# Nanobody substitutions against a DUF5615 domain-containing protein

The target is a DUF5615 domain-containing protein from Alphaproteobacteria.

Target sequence: MPKAATKLYLFLDNNVPDSIGRYLQRQGHSVQRQRFYIPADSPDPVVAMTALQARRILITQDKDFNSQRFQQDRFATLSRISLSGASVTLLPALKEHLALIEFKWSHGLQTKALRMIAFVKVGNVRFKA

Starting nanobody, numbered sequentially along the chain: QVQLQESGGGLVQAGGSLRLSCAASGRISSNYFMGWYRQAPGKEREFVATIHSKDITTYADSVKGRFTISRDNAKNTVYLQMNSLKPEDTAVYYCAAAKATKLKNFRDWRSWSYWGQGTQVTVSS

Predicted structure:
Amino acid sequence: MPKAATKLYLFLDNNVPDSIGRYLQRQGHSVQRQRFYIPADSPDPVVAMTALQARRILITQDKDFNSQRFQQDRFATLSRISLSGASVTLLPALKEHLALIEFKWSHGLQTKALRMIAFVKVGNVRFKA
Amino acid sequence: QVQLQESGGGLVQAGGSLRLSCAASGRISSNYFMGWYRQAPGKEREFVATIHSKDITTYADSVKGRFTISRDNAKNTVYLQMNSLKPEDTAVYYCAAAKATKLKNFRDWRSWSYWGQGTQVTVSS
Repeated sequence: MPKAATKLYLFLDNNVPDSIGRYLQRQGHSVQRQRFYIPADSPDPVVAMTALQARRILITQDKDFNSQRFQQDRFATLSRISLSGASVTLLPALKEHLALIEFKWSHGLQTKALRMIAFVKVGNVRFKA
Repeated sequence: QVQLQESGGGLVQAGGSLRLSCAASGRISSNYFMGWYRQAPGKEREFVATIHSKDITTYADSVKGRFTISRDNAKNTVYLQMNSLKPEDTAVYYCAAAKATKLKNFRDWRSWSYWGQGTQVTVSS
């Protein structure tokens, strides 16, 4: 299989299964997991700021990151991939949509986009404008 | 099950413009990529530009700012507007298509499912 078209730099919050991290690494992406950098129970602003300062895309299942707090001010440039659905569906949903996510990231680099926000579930991926 | 037909190639002087068209027939899913590759003699096919059915686009560095990919859903057609052409743009230009779930690397010609027969573009100095 060809390698990934665009390398992503990812920060996985504590609730994202390790199998997703391993899959993303096998696809050629750079993966950091929260528990190796900050405590597993860190508040959401600490998790968000850690990902932002590391210049990485936050991967999360936590809908609290949908609030405006994490989309403005010091977090205005935070990119994230929000996964939803039953736990067993998360990896299949990511596999289904990863090519479009990589493509959207590459588009953002070429257009100097502020950030990327993707919402991923089985059968659907969308991007916040 | 998807057939692609390029048109619009030809001979043009350096600095000139051409518009390539790629008409698709057969079933095109709602989540798909279409793109343009080119192949100069003695070289492998190289990525030029790609567009997704959601109108997201990406370009090779060598053509960014000079080439524009676009699509017309009503005609099932993708276009490549090529401006400020240079002799090094001389190649056979191929249209390609793939479902997003099948396309692992849009920069790798081997990842694509369907190909047109190509149209020659020649840029004279």

All structures and outcomes here are computed predictions rather than measurements, and real binding may differ.

## 1. F106D

F106D, in the nanobody's CDR3, is predicted to impair binding severely. In the starting design, F106 rests against target A5, in the N-terminal loop, and target F103, on a helix. With aspartate, the nanobody cannot be placed reliably on the target. Putting a short, charged side chain beside these nonpolar residues probably both removes hydrophobic contact and buries a charge.

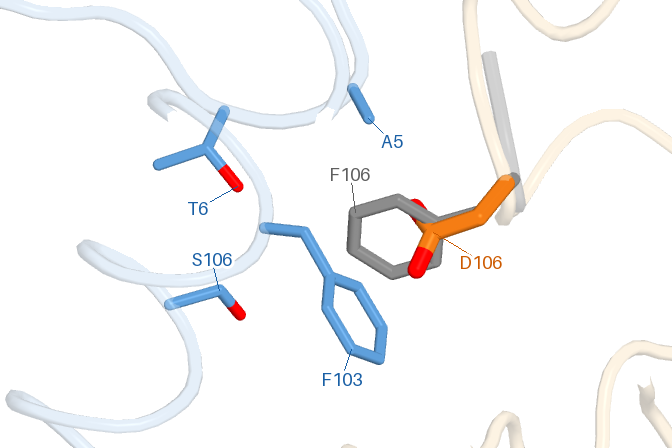
F106D laid onto the earlier pose, with the old side chain in gray, the new one in orange and target A5, T6, F103 and S106 in blue. Only one of the repeated predictions is pictured each time, with dashes for its possible hydrogen bonds; the discussion ignores those that don't recur across predictions.

## 2. I56T+Y59L

The CDR2 mutant I56T+Y59L scores below the starting design. Binder I56 lies against target F103, K104 and H107, while binder Y59 hydrogen-bonds through its backbone to target Q110. The mutant's binding mode is uncertain. Threonine offers the helix less nonpolar surface, and leucine may support the backbone bond less well, but the two effects cannot be separated.

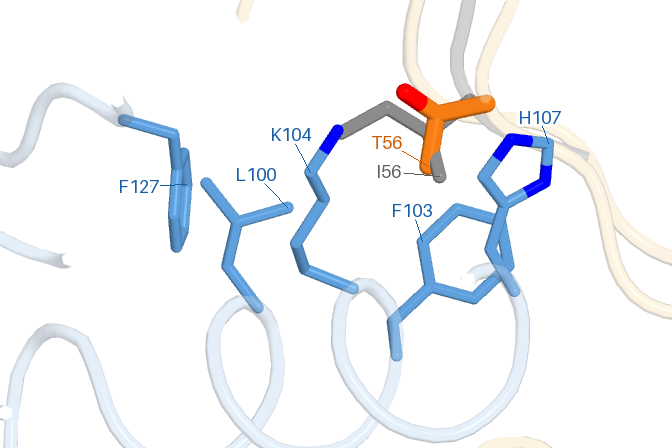
I56T beside target L100, F103, K104, H107 and F127.

## 3. D108Y

D108Y, in CDR3, scores level with the starting design and is not kept. Neither aspartate nor tyrosine makes a lasting contact with the target, which may be why such different side chains are tolerated. Elsewhere, binder F33 gains a contact with target A99, without apparent benefit.

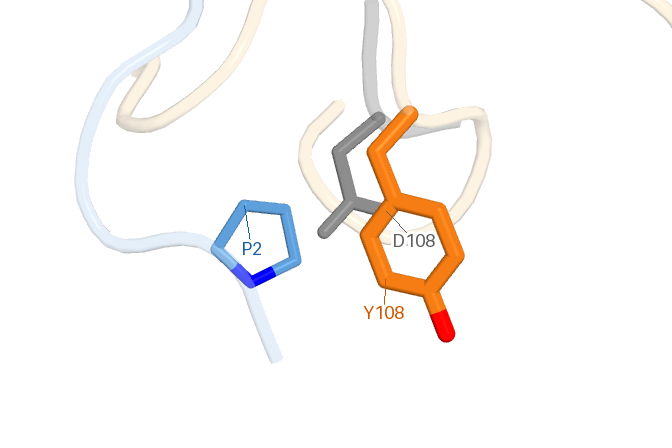
D108Y shown with target P2.

## 4. I56H+N105V

I56H+N105V, spanning CDR2 and CDR3, underperforms the starting design in silico by a wide margin. Binder N105 normally hydrogen-bonds to the backbone of target K3 and sits against target A5. Valine's side chain cannot form that bond, and histidine brings a polar ring to where binder I56 meets target F103, K104 and H107. No dependable complex emerges, and either substitution could be responsible.

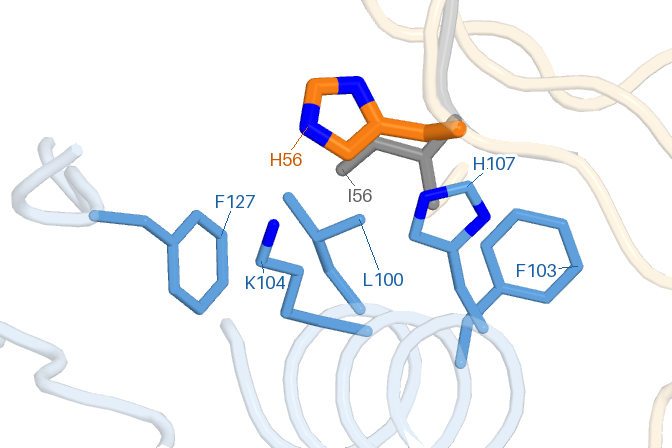
I56H laid onto the earlier pose, with target L100, F103, K104, H107 and F127.

## 5. F33I

The CDR1 substitution F33I scores far below the starting design. Binder F33 leans on target L100 and F103, and with isoleucine the predicted docking becomes unreliable. Since both side chains are hydrophobic, the loss suggests that this part of the helix needs the reach or flat face of the aromatic ring.

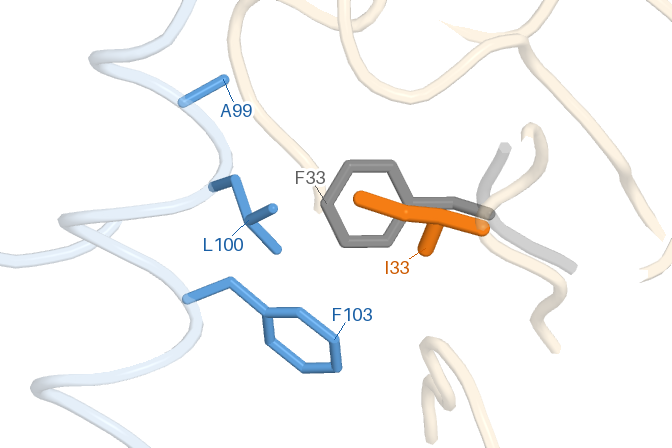
F33I next to target A99, L100 and F103.

## 6. N105M

N105M is predicted to weaken binding sharply. It removes the CDR3 amide that bonds to the backbone of target K3, and the mutant has no well-defined position on the target. Methionine could in principle still touch target A5, but its long, nonpolar side chain is likely a poor partner for exposed backbone.

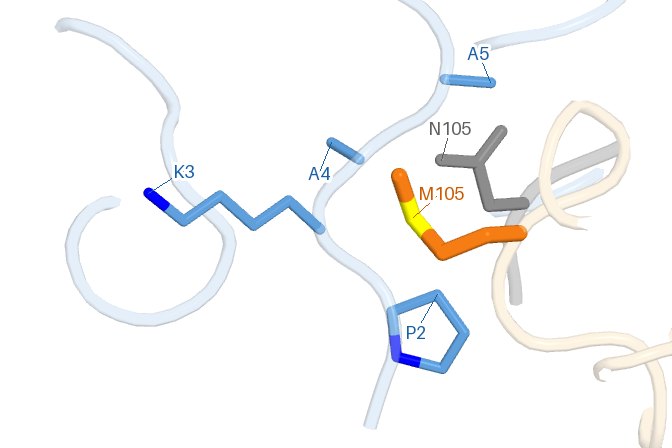
N105M laid onto the earlier pose, with target P2, K3, A4 and A5.

## 7. L103N

L103N, also in CDR3, falls far below the starting design in silico. Binder L103 only grazes target A99, yet asparagine leaves the whole binding mode in doubt. That marginal contact does not explain so large a loss. One possibility is that a nonpolar residue here helps hold the loop in shape.

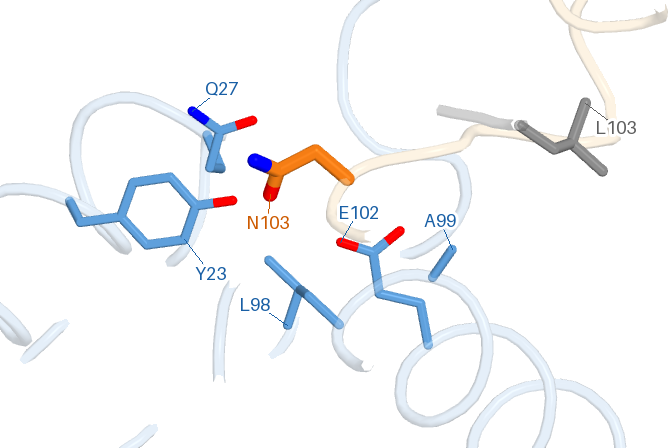
L103N laid onto the earlier pose, with target Y23, Q27, L98, A99 and E102.

## 8. F106Y

F106Y scores far below the starting design. Tyrosine adds only a hydroxyl to the ring that touches target A5 and F103, but the complex is no longer predicted with confidence. The tip of the ring may lie where a hydroxyl would lose its water without finding a hydrogen-bond partner, which would fit the result with aspartate.

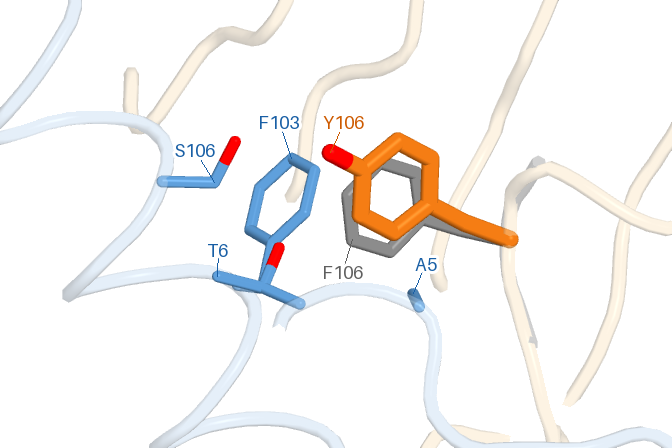
F106Y laid onto the earlier pose, with target A5, T6, F103 and S106.

## 9. N105S

N105S is expected to impair binding heavily. Serine is polar but shorter than asparagine, so it may not reach the backbone of target K3, although the mutant's placement is too uncertain to confirm this. Together with methionine, it suggests that both the length and the hydrogen bonding of binder N105 matter.

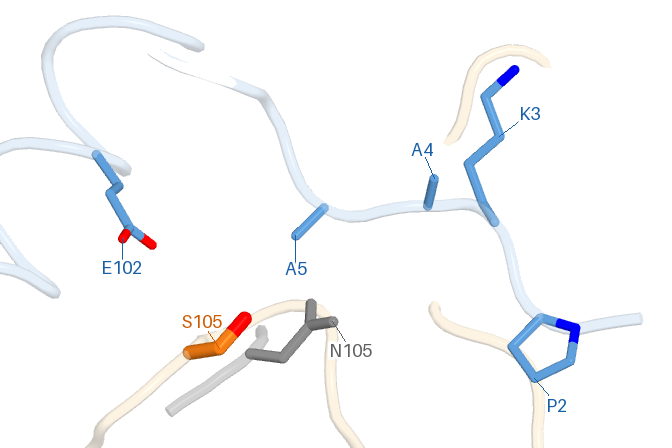
N105S with target P2, K3, A4, A5 and E102.

## 10. Y59W+L103I

Y59W+L103I strongly outperforms the starting design in silico and becomes the best design so far. In CDR2, W59 keeps the backbone hydrogen bond to target Q110 and now also presses against that residue. Binder T58 adds contacts with target S106 and H107, while framework residue K64 stops resting on target Q110. In CDR3, I103 brushes target A99 as lightly as leucine does.

The broad indole may seat CDR2 more closely along the helix, and the β-branched isoleucine may stiffen CDR3. The contact changes cluster around binder position 59, but neither substitution is tested alone, so the gain belongs to the pair.

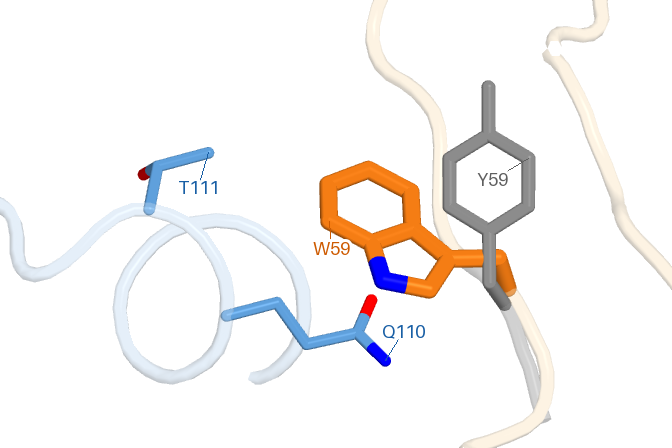
Y59W beside target Q110 and T111.

## 11. F106W

F106W is predicted to improve binding further and is carried forward with Y59W+L103I. Phenylalanine in this background touches target A5, E102 and F103; tryptophan retains A5 and F103 and trades E102 for target S106. Its larger, mostly nonpolar ring probably fills the space between the target's N-terminal loop and helix more fully. Bulk alone is therefore an unlikely reason for the loss with tyrosine.

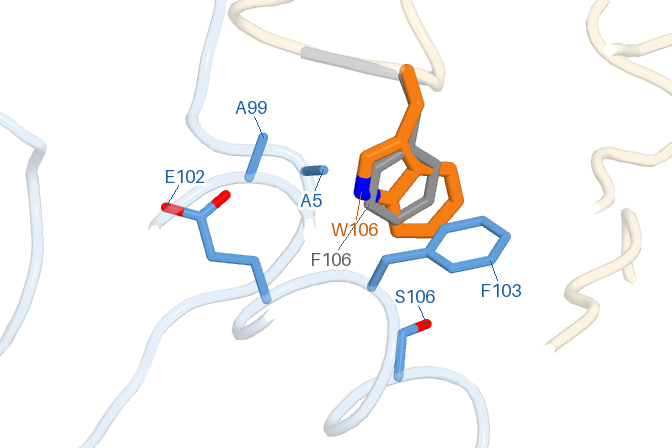
F106W among target A5, A99, E102, F103 and S106.

## 12. A100K+W106F

The CDR3 mutant A100K+W106F scores far below the best design so far. Binder A100 lies just within reach of target E96 and A99, and binder W106 contacts target A5, F103 and S106. The mutant yields no trustworthy arrangement. W106F undoes the previous gain, but the drop exceeds that gain, suggesting that lysine also costs something. Its length may be hard to accommodate despite the nearby glutamate.

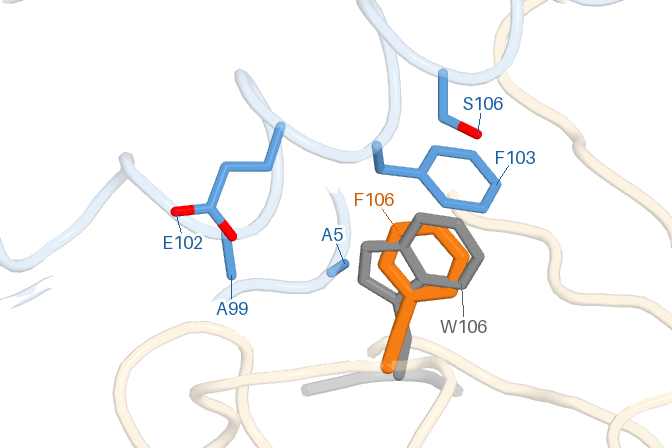
W106F with target A5, A99, E102, F103 and S106.

## 13. T50F

T50F, in CDR2, greatly underperforms the best design so far in silico. Binder T50 sits against target F103, whereas phenylalanine holds no consistent contact with the target. Binder F33, H52, I56, T58 and W106 also surround that target ring, so a large residue at position 50 plausibly blocks the space it occupies.

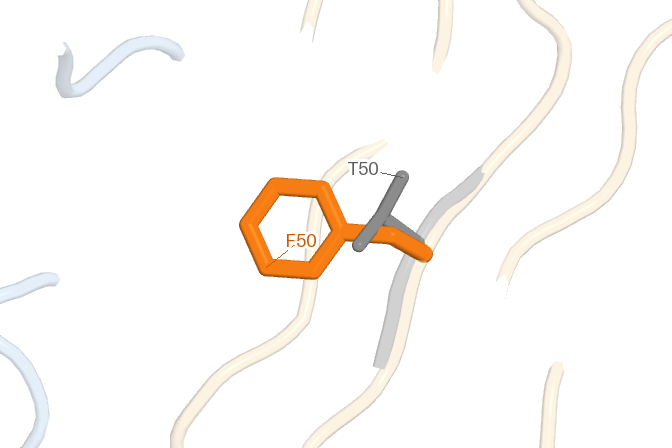
T50F with the old binder laid onto the new pose and no target residue near enough to draw.

## 14. I56L

I56L leaves predicted binding essentially unchanged, and isoleucine stays. In the best design so far, binder I56 reaches target F127, on a strand, as well as F103, K104 and H107 on the target's helix. Leucine keeps the helix contacts and loses F127, which suggests that covering the helix is this position's main job.

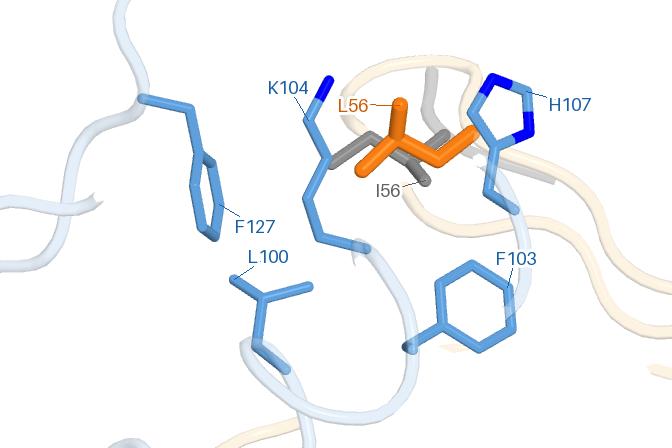
I56L beside target L100, F103, K104, H107 and F127.

## 15. T58V

T58V, in CDR2, scores above the best design so far and is kept. Valine touches the same target residues as threonine: F103, S106 and H107. Exchanging a hydroxyl for a methyl preserves the branched shape and probably suits the neighboring aromatic ring better.

Binder W106 also gains contacts with target A99 and E102, along with a hydrogen bond to the A99 backbone. Part of the benefit may therefore come from a small shift in how CDR3 sits.

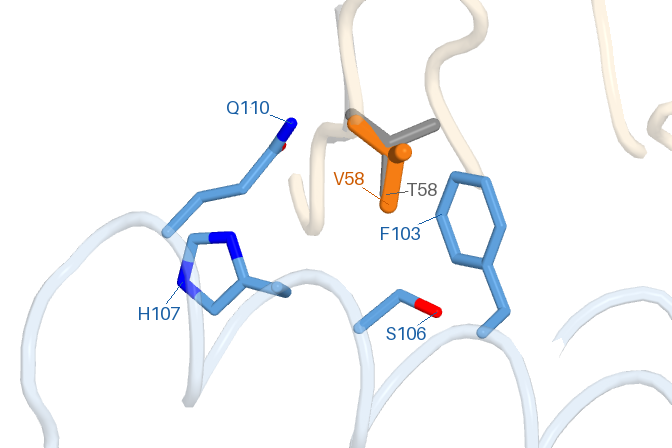
T58V with target F103, S106, H107 and Q110.

## 16. I56W

I56W performs on a par with the best design so far in silico and is not adopted. Tryptophan preserves isoleucine's contacts with target F103, K104, H107 and F127 and extends to target L100. The site appears to have room for a large hydrophobic side chain, but the extra contact brings no clear advantage.

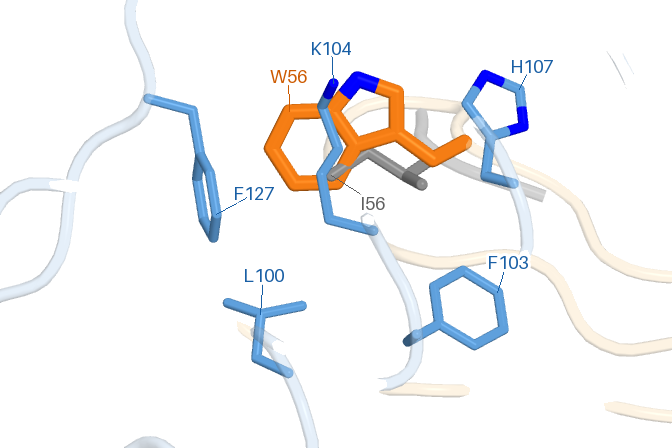
I56W among target L100, F103, K104, H107 and F127.

## 17. I103V

I103V scores about the same as the best design so far, so isoleucine remains. Both side chains only skim target A99. Removing a carbon while staying nonpolar and β-branched seems harmless, consistent with a role in shaping CDR3.

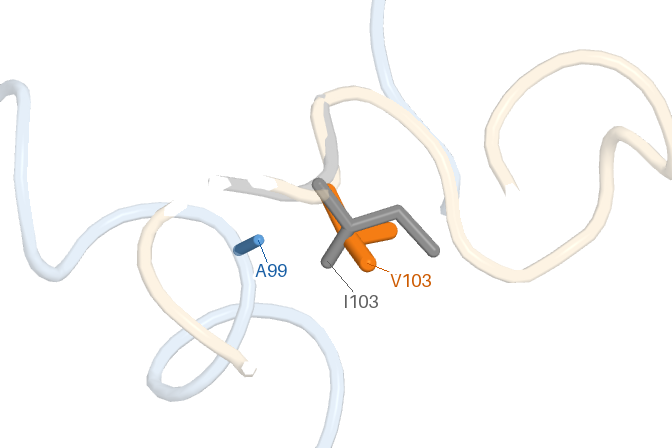
I103V near target A99.

## The best design and what the target favors

The best design overall carries T58V+Y59W+L103I+F106W. It scores far above the starting design, and its interface is predicted with confidence.

Final sequence: QVQLQESGGGLVQAGGSLRLSCAASGRISSNYFMGWYRQAPGKEREFVATIHSKDITVWADSVKGRFTISRDNAKNTVYLQMNSLKPEDTAVYYCAAAKATKIKNWRDWRSWSYWGQGTQVTVSS

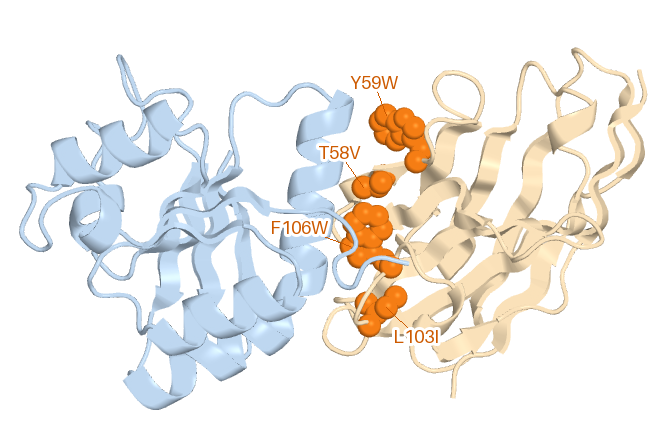
The final complex, with the target in pale blue, the binder in pale orange and the side chains that differ from the start as orange spheres.

The predictions favor a binder that surrounds target F103 with a close-fitting, largely nonpolar surface, here formed by F33, T50, H52, I56, V58 and W106. Within it, they prefer phenylalanine to isoleucine at 33, compact threonine to phenylalanine at 50, and valine to threonine at 58. Tryptophan does best at binder position 106, where it bridges the target's N-terminal loop and helix and bonds to the backbone of target A99. Position 56 is more permissive, accepting isoleucine, leucine or tryptophan.

Around this center, the modelled interface is held by hydrogen bonds involving backbone. The backbones of binder T57 and W59 engage target H107 and Q110, while binder N105 and R107 engage the backbones of target K3 and A5. Asparagine is favored at binder position 105, and tryptophan at 59 is favored in combination with isoleucine or valine at 103.

On the binder, the predictions argue against aspartate or tyrosine at 106, a bulky ring at 50, loss of the ring at 33, replacement of N105, and asparagine at 103. Polar residues at 56, leucine at 59 and lysine at 100 are also suspect, though each appears only alongside another substitution.